# Side-chain swaps in a nanobody against a RelE/ParE family toxin

The target is a type II toxin-antitoxin system RelE/ParE family toxin from Pseudomonadota.

Target sequence: MRIEWHPAAVEELWQLGTADQRRIKKALDLLLELQDPRQRLQPYRGDLKDFWKLRVGDIRLVCQIRREGDDYVLVIRVAHRSSVYSDRSQRLIRARDPDET

Starting nanobody: EVQLVESGGGLVQAGGSLRLFCAASGFILDDYNSAWLRQAPGKRREWVADIYPDGSTNYADSVKDRFTISRDNAKNTVSLQMNSLKPEDTAIYFCARFRGYGPSARKLIELFADYWGQGTQVTVSS

The two are predicted to dock like this:
Amino acid sequence: MRIEWHPAAVEELWQLGTADQRRIKKALDLLLELQDPRQRLQPYRGDLKDFWKLRVGDIRLVCQIRREGDDYVLVIRVAHRSSVYSDRSQRLIRARDPDET
Amino acid sequence: EVQLVESGGGLVQAGGSLRLFCAASGFILDDYNSAWLRQAPGKRREWVADIYPDGSTNYADSVKDRFTISRDNAKNTVSLQMNSLKPEDTAIYFCARFRGYGPSARKLIELFADYWGQGTQVTVSS
């Protein structure tokens, strides 16, 4: 299993402070040790039902679990918990979904 | 103890070739992604090439078709064959380990690398 990134999520991660970036790296390293990443991911409900989130302190990583040859986790969005559930955030998440193109 | 030790650097004339080696100890290389990065004088460290556990390889546009990254699992080493060297290839070259982050994270590879070598100097004279 590997982790891939939507280009916009890379930029969102880059804009975070160093401490948050290190916490996210550690959380993703732990996720990569699992046989099934769903053990640490929380599913979204409703309109985003095919999406998952990873909680890292006050930060949320919005992900999909995909199979294109090998299994991988695609990070779609990186945001503070205060903004990740907004209508704007939901539109961004859907706009970044590879299946929506 | 996890260690990465680079070797094989030196002085070479433009158009020449060098082969760099990165010896790993304390872990098995083929469980991780390995990368070569370089830092030219007065510049930020930049990604050069990487190799993934499945053997897939990726290269920066500036070195594509001139450099070849490879892994020897029996010796637990990663190497970088550098051909058709140019003066702009002059830099300290670093070997780095990172976990299963795909090529989309290259902008972040300096952040995601968890172990680095001390570097080996490559100097290409004109």

All structures and binding effects described here are inferred by computation rather than observed.

## The CDR3 loop

Step 1 makes the swaps Y101→S, S104→M and F112→H in the binder's CDR3 (numbered sequentially along the chain), and predicted affinity decreases. Two aromatic positions become more polar and a serine becomes hydrophobic. Neither design docks reliably, so contacts cannot explain the difference.

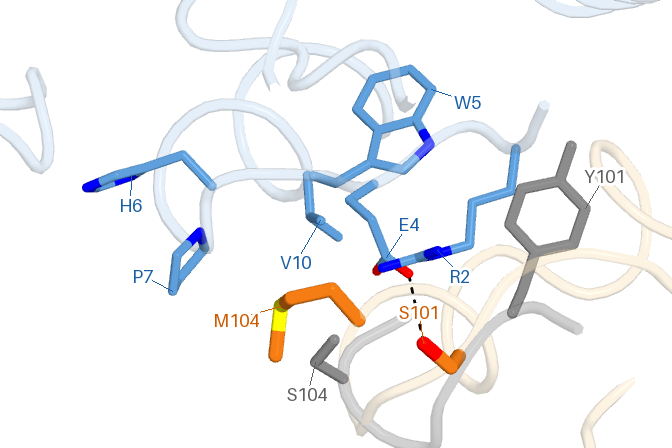
Y101→S and S104→M near target E4, W5 and V10, with the old binder laid onto the new pose, old side chains gray, new ones orange and target residues blue. The close-ups each come from a single predicted structure, whose polar contacts are dashed; a bond that most other predictions lack is treated as absent in the text.

Step 2 applies G100→W, L111→T and F112→Q to the starting design, and the result is predicted to bind worse. A flexible glycine gives way to a large ring and two hydrophobic residues turn polar, with the binding mode still unresolved.

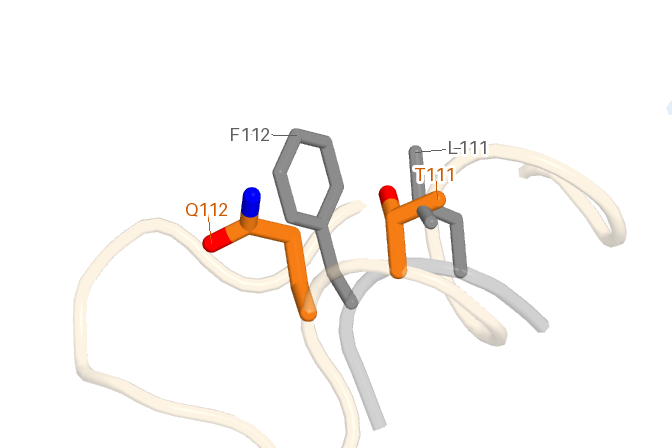
L111→T and F112→Q, with the old binder laid onto the new pose.

With R99→Y and F112→Y in step 3, predicted affinity again decreases. Removing a positive charge and introducing tyrosines leaves the loop without a definite site.

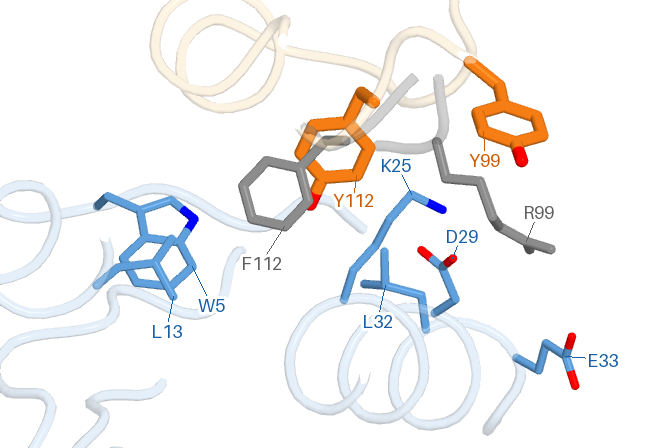
R99→Y and F112→Y near target W5, K25 and D29.

Step 4 pairs S104→F with F112→Y and is predicted to bind worse. The added aromatic surface yields no dependable contacts to interpret.

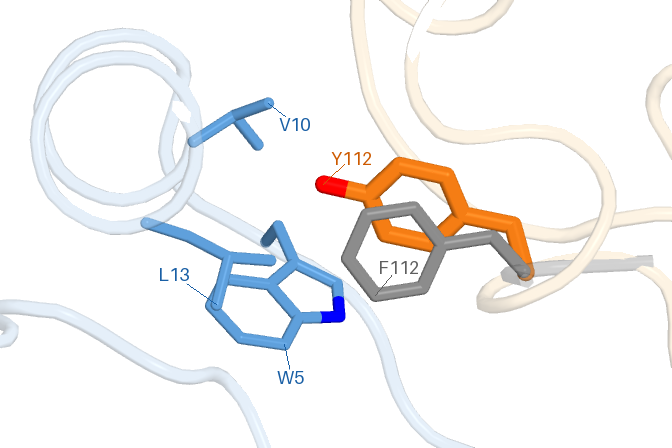
F112→Y near target W5, V10 and L13, with the old binder laid onto the new pose.

S104→D and L108→I, in step 5, lower predicted affinity. One adds a negative charge and the other moves a branch closer to the backbone. Placement stays uncertain, and the starting design remains the running best.

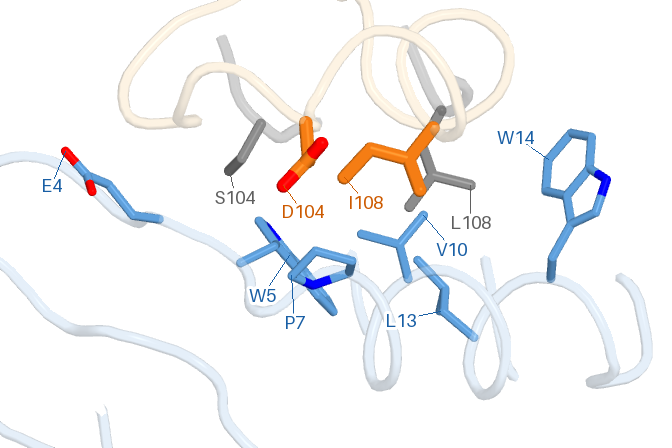
S104→D and L108→I near target E4, W5 and W14.

Step 6 introduces K107→R and F112→L, and predicted affinity increases greatly. The binder now takes a well-defined position. Its R107 rests against target V10, forms a salt bridge with E11 and makes a backbone hydrogen bond to W14, while its L112 grazes target W5 and K25. Arginine's broad charged group may engage the glutamate better than lysine does, and leucine may fit where phenylalanine does not, but their contributions cannot be separated. Both swaps enter the running best.

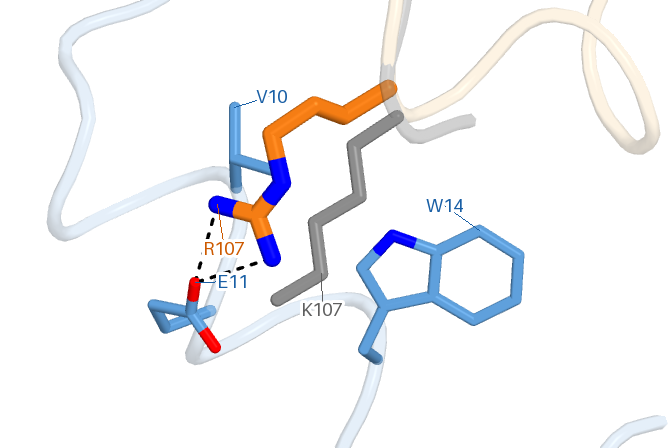
K107→R near target V10, E11 and W14.

## The target's N-terminal strand and adjoining helices

In step 7, G100→V and L108→S sharply decrease predicted affinity. In the running best, G100 forms a main-chain hydrogen bond with target I3, and L108 nestles among target W5, V10, L13 and W14. The variant has no reliable placement. Valine may hinder the backbone pairing, and serine is probably too small and polar for that hydrophobic patch.

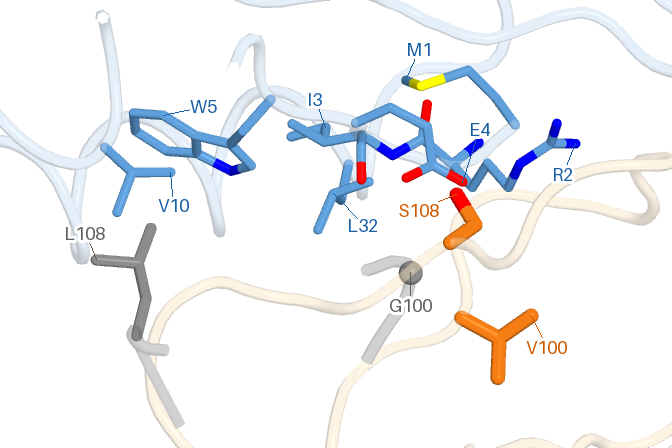
G100→V and L108→S near target I3, W5 and V10, with the variant laid onto the earlier pose.

Step 8 combines S104→K, L111→W and L112→T and is predicted to bind far worse. Binder S104 ordinarily hydrogen-bonds to target E4 and the backbone of W5, while binder L111 lies against target L13 and Q21. Lysine and tryptophan may be too large for these sites, and threonine offers less hydrophobic surface at 112. The defined binding mode disappears.

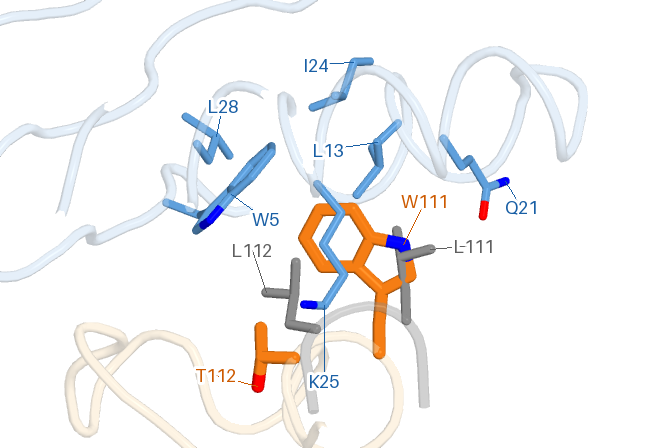
L111→W and L112→T near target W5, L13, Q21 and K25.

## CDR1, CDR2 and the edges of the CDR3 contact

Step 9 makes S34→V in CDR1 and P53→T in CDR2, and the design is predicted to bind better. Neither position touches the target consistently before or after, and binder S104 even loses its backbone hydrogen bond to target E4. The contacts do not explain the gain, though an indirect effect on loop shape is possible. Both swaps are carried forward.

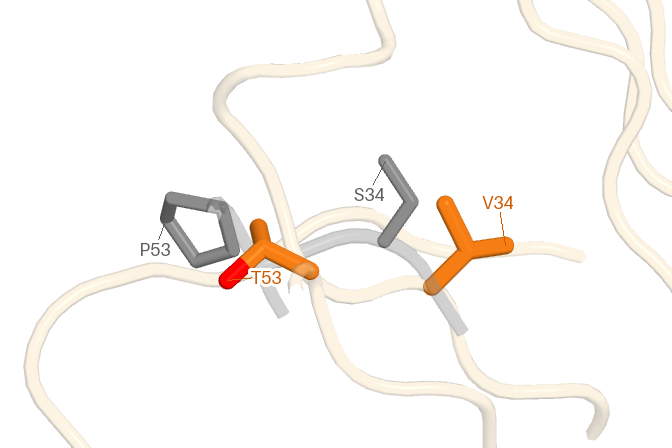
S34→V and P53→T, with no target residue close enough to draw.

After G102→Y and E110→L in step 10, predicted affinity falls steeply. Binder G102 only brushes target I3 and E4, as binder E110 does target W14, yet the variant cannot be placed with confidence. The loop may need glycine's flexibility beside the strand, or a polar residue at 110.

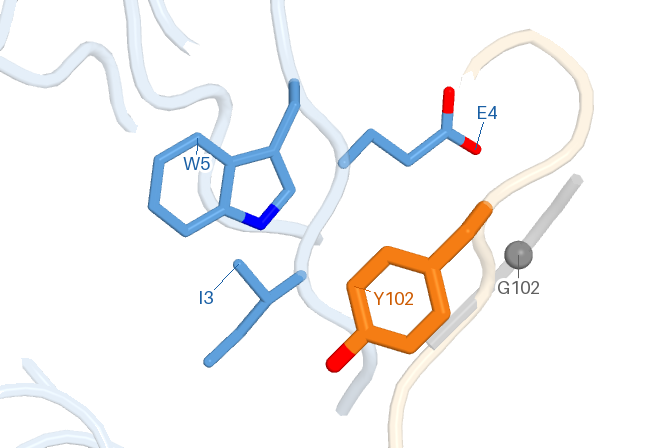
G102→Y near target I3, E4 and W5.

Step 11 joins I28→T in CDR1 with S104→G, giving a design predicted to bind much worse. Binder position 28 makes no lasting contact in either form. At 104, serine's hydrogen bonds to target E4 and W5 and its packing against W5 give way to a glancing contact with W14. Binder R107 also loses its backbone hydrogen bond to target W14. The serine hydroxyl plausibly holds the loop against the strand.

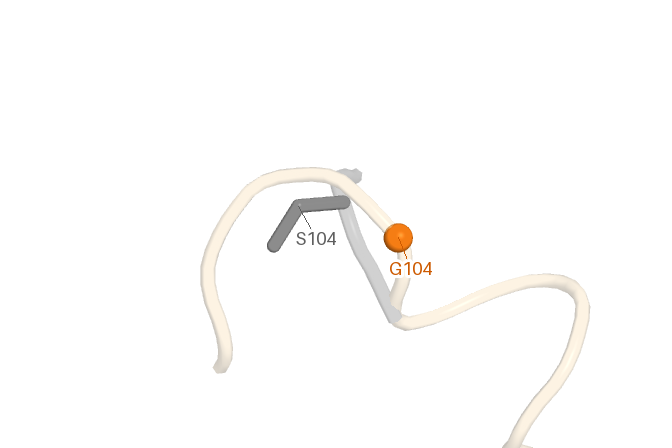
S104→G, with the old binder laid onto the new pose.

G102→K and E110→M, in step 12, bring a large decrease in predicted affinity. The light contacts with target I3, E4 and W14 are replaced by an uncertain docking. As in step 10, glycine gains a sizeable side chain and glutamate loses its charge, so either change could be responsible.

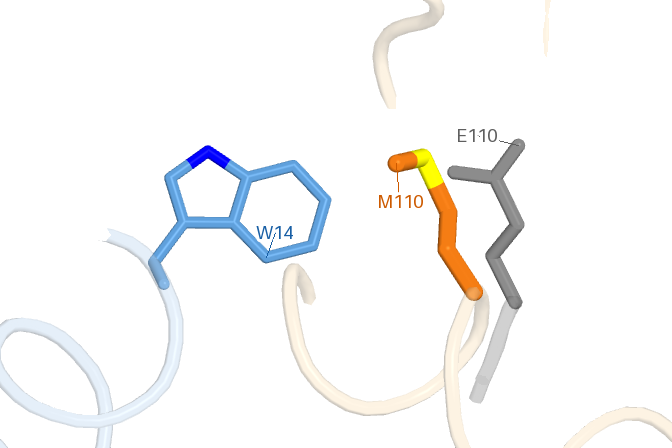
E110→M beside target W14.

## The packing face of CDR3

Step 13 tries Y101→V, R107→Y and L111→A, and predicted affinity drops markedly. In the running best, Y101 lies against target I3 and L32, a span valine may not cover. Tyrosine at 107 cannot form the salt bridge to target E11, and alanine at 111 has little reach toward target L13 and Q21. No trustworthy arrangement remains.

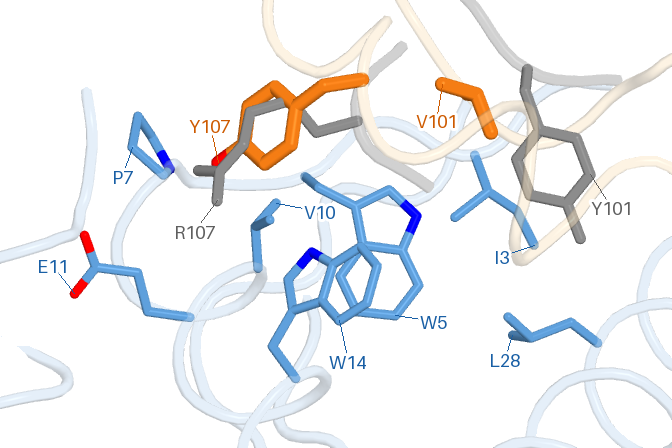
Y101→V and R107→Y near target I3, V10, E11 and W14.

With Y101→E and L112→I, the step 14 design is predicted to bind worse. It docks differently: residue 101 leaves target I3 and L32 to sit against E11, placing like charges together, and residue 112 moves from target W5, K25 and L28 to V10. Lost aromatic packing and charge repulsion may both contribute.

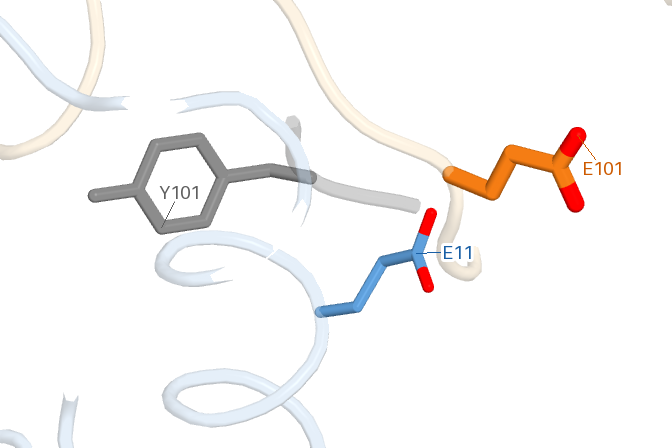
Y101→E beside target E11, with the old binder laid onto the new pose.

Step 15 makes Y101→I and L108→Y, and predicted affinity decreases greatly. Both positions keep substantial nonpolar surface, but the binder no longer settles on a site. Shape probably matters: isoleucine may not span target I3 and L32, and tyrosine may crowd the patch between target W5 and W14.

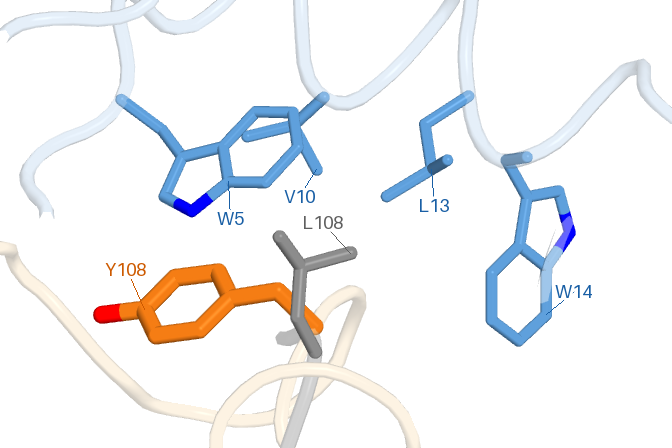
L108→Y among target W5, V10, L13 and W14.

S104→L and L108→M leave the step 16 design predicted to bind far worse. Leucine lacks the hydroxyl that serine offers the target's strand, and unbranched methionine may fill the hydrophobic patch less snugly than leucine. The variant's position is too uncertain to confirm either explanation.

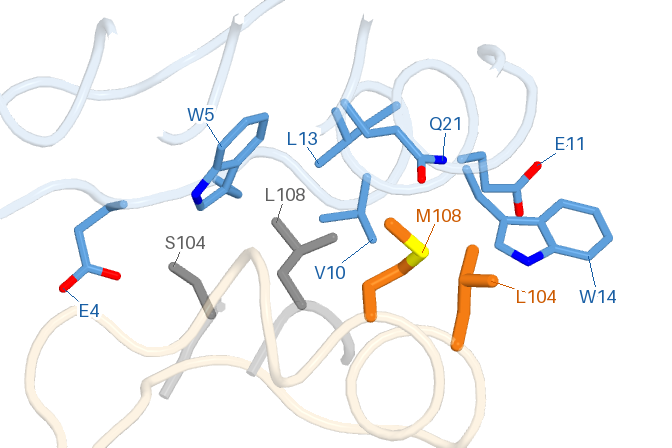
S104→L and L108→M near target E4, W5, L13 and W14.

## CDR1 and CDR3 position 109

Step 17 applies I28→T and D30→S in CDR1 and I109→L in CDR3 to the running best from step 9, and predicted affinity increases. None of these positions contacts the target steadily, before or after. However, binder E110 and L111 now press against target W14, and binder L112 against target W5, suggesting that CDR3 seats more closely. No single swap can be credited, and all are kept. The presence of I28→T here points toward S104→G as the likelier cause of the loss in step 11.

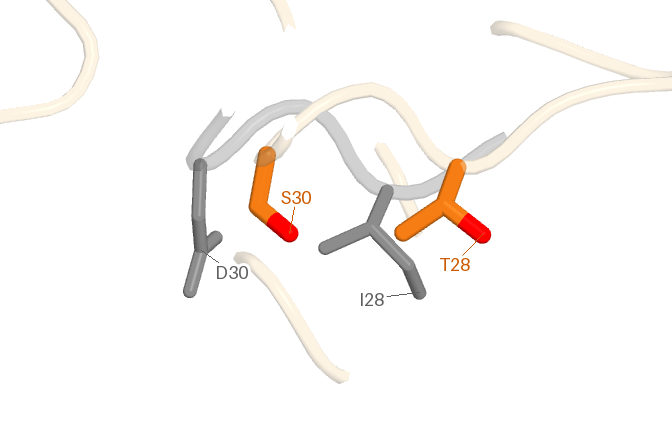
I28→T and D30→S, with no target residue close enough to draw.

## The whole interface

The best design overall comes from step 17 and is predicted to bind far better than the start. It carries I28→T, D30→S, S34→V, P53→T, K107→R, I109→L and F112→L.

Final nanobody: EVQLVESGGGLVQAGGSLRLFCAASGFTLSDYNVAWLRQAPGKRREWVADIYTDGSTNYADSVKDRFTISRDNAKNTVSLQMNSLKPEDTAIYFCARFRGYGPSARRLLELLADYWGQGTQVTVSS

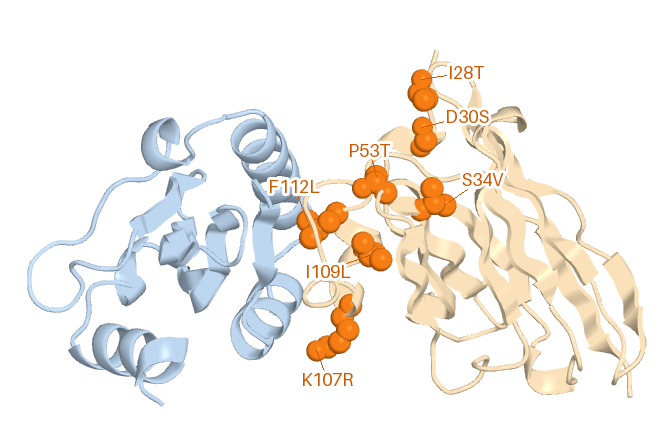
The final complex, with the target pale blue, the binder pale orange and side chains that differ from the start as orange spheres.

The predictions favor an interface carried by CDR3. Along the target's strand, they favor glycine at binder position 100 for backbone pairing with I3, an aromatic ring at 101 against target I3 and L32, and a small hydroxyl side chain at 104 for target E4 and W5. Toward the helices, they favor arginine at 107 opposite target E11 and leucines at 108, 111 and 112 over the surface formed by target W5, V10, L13 and W14. Binder E110 adds packing against target W14, and binder D114, never varied, forms a salt bridge with target K25 while lying near the like-charged D29.

Because the swaps come in groups, these individual preferences remain inferences. The predictions argue against enlarging binder G100 or G102, replacing S104, putting an acid at 101, making 110 hydrophobic, or changing the size or shape of L108 and L111. Once that contact face is in place, they favor preserving it and varying residues that do not touch the target.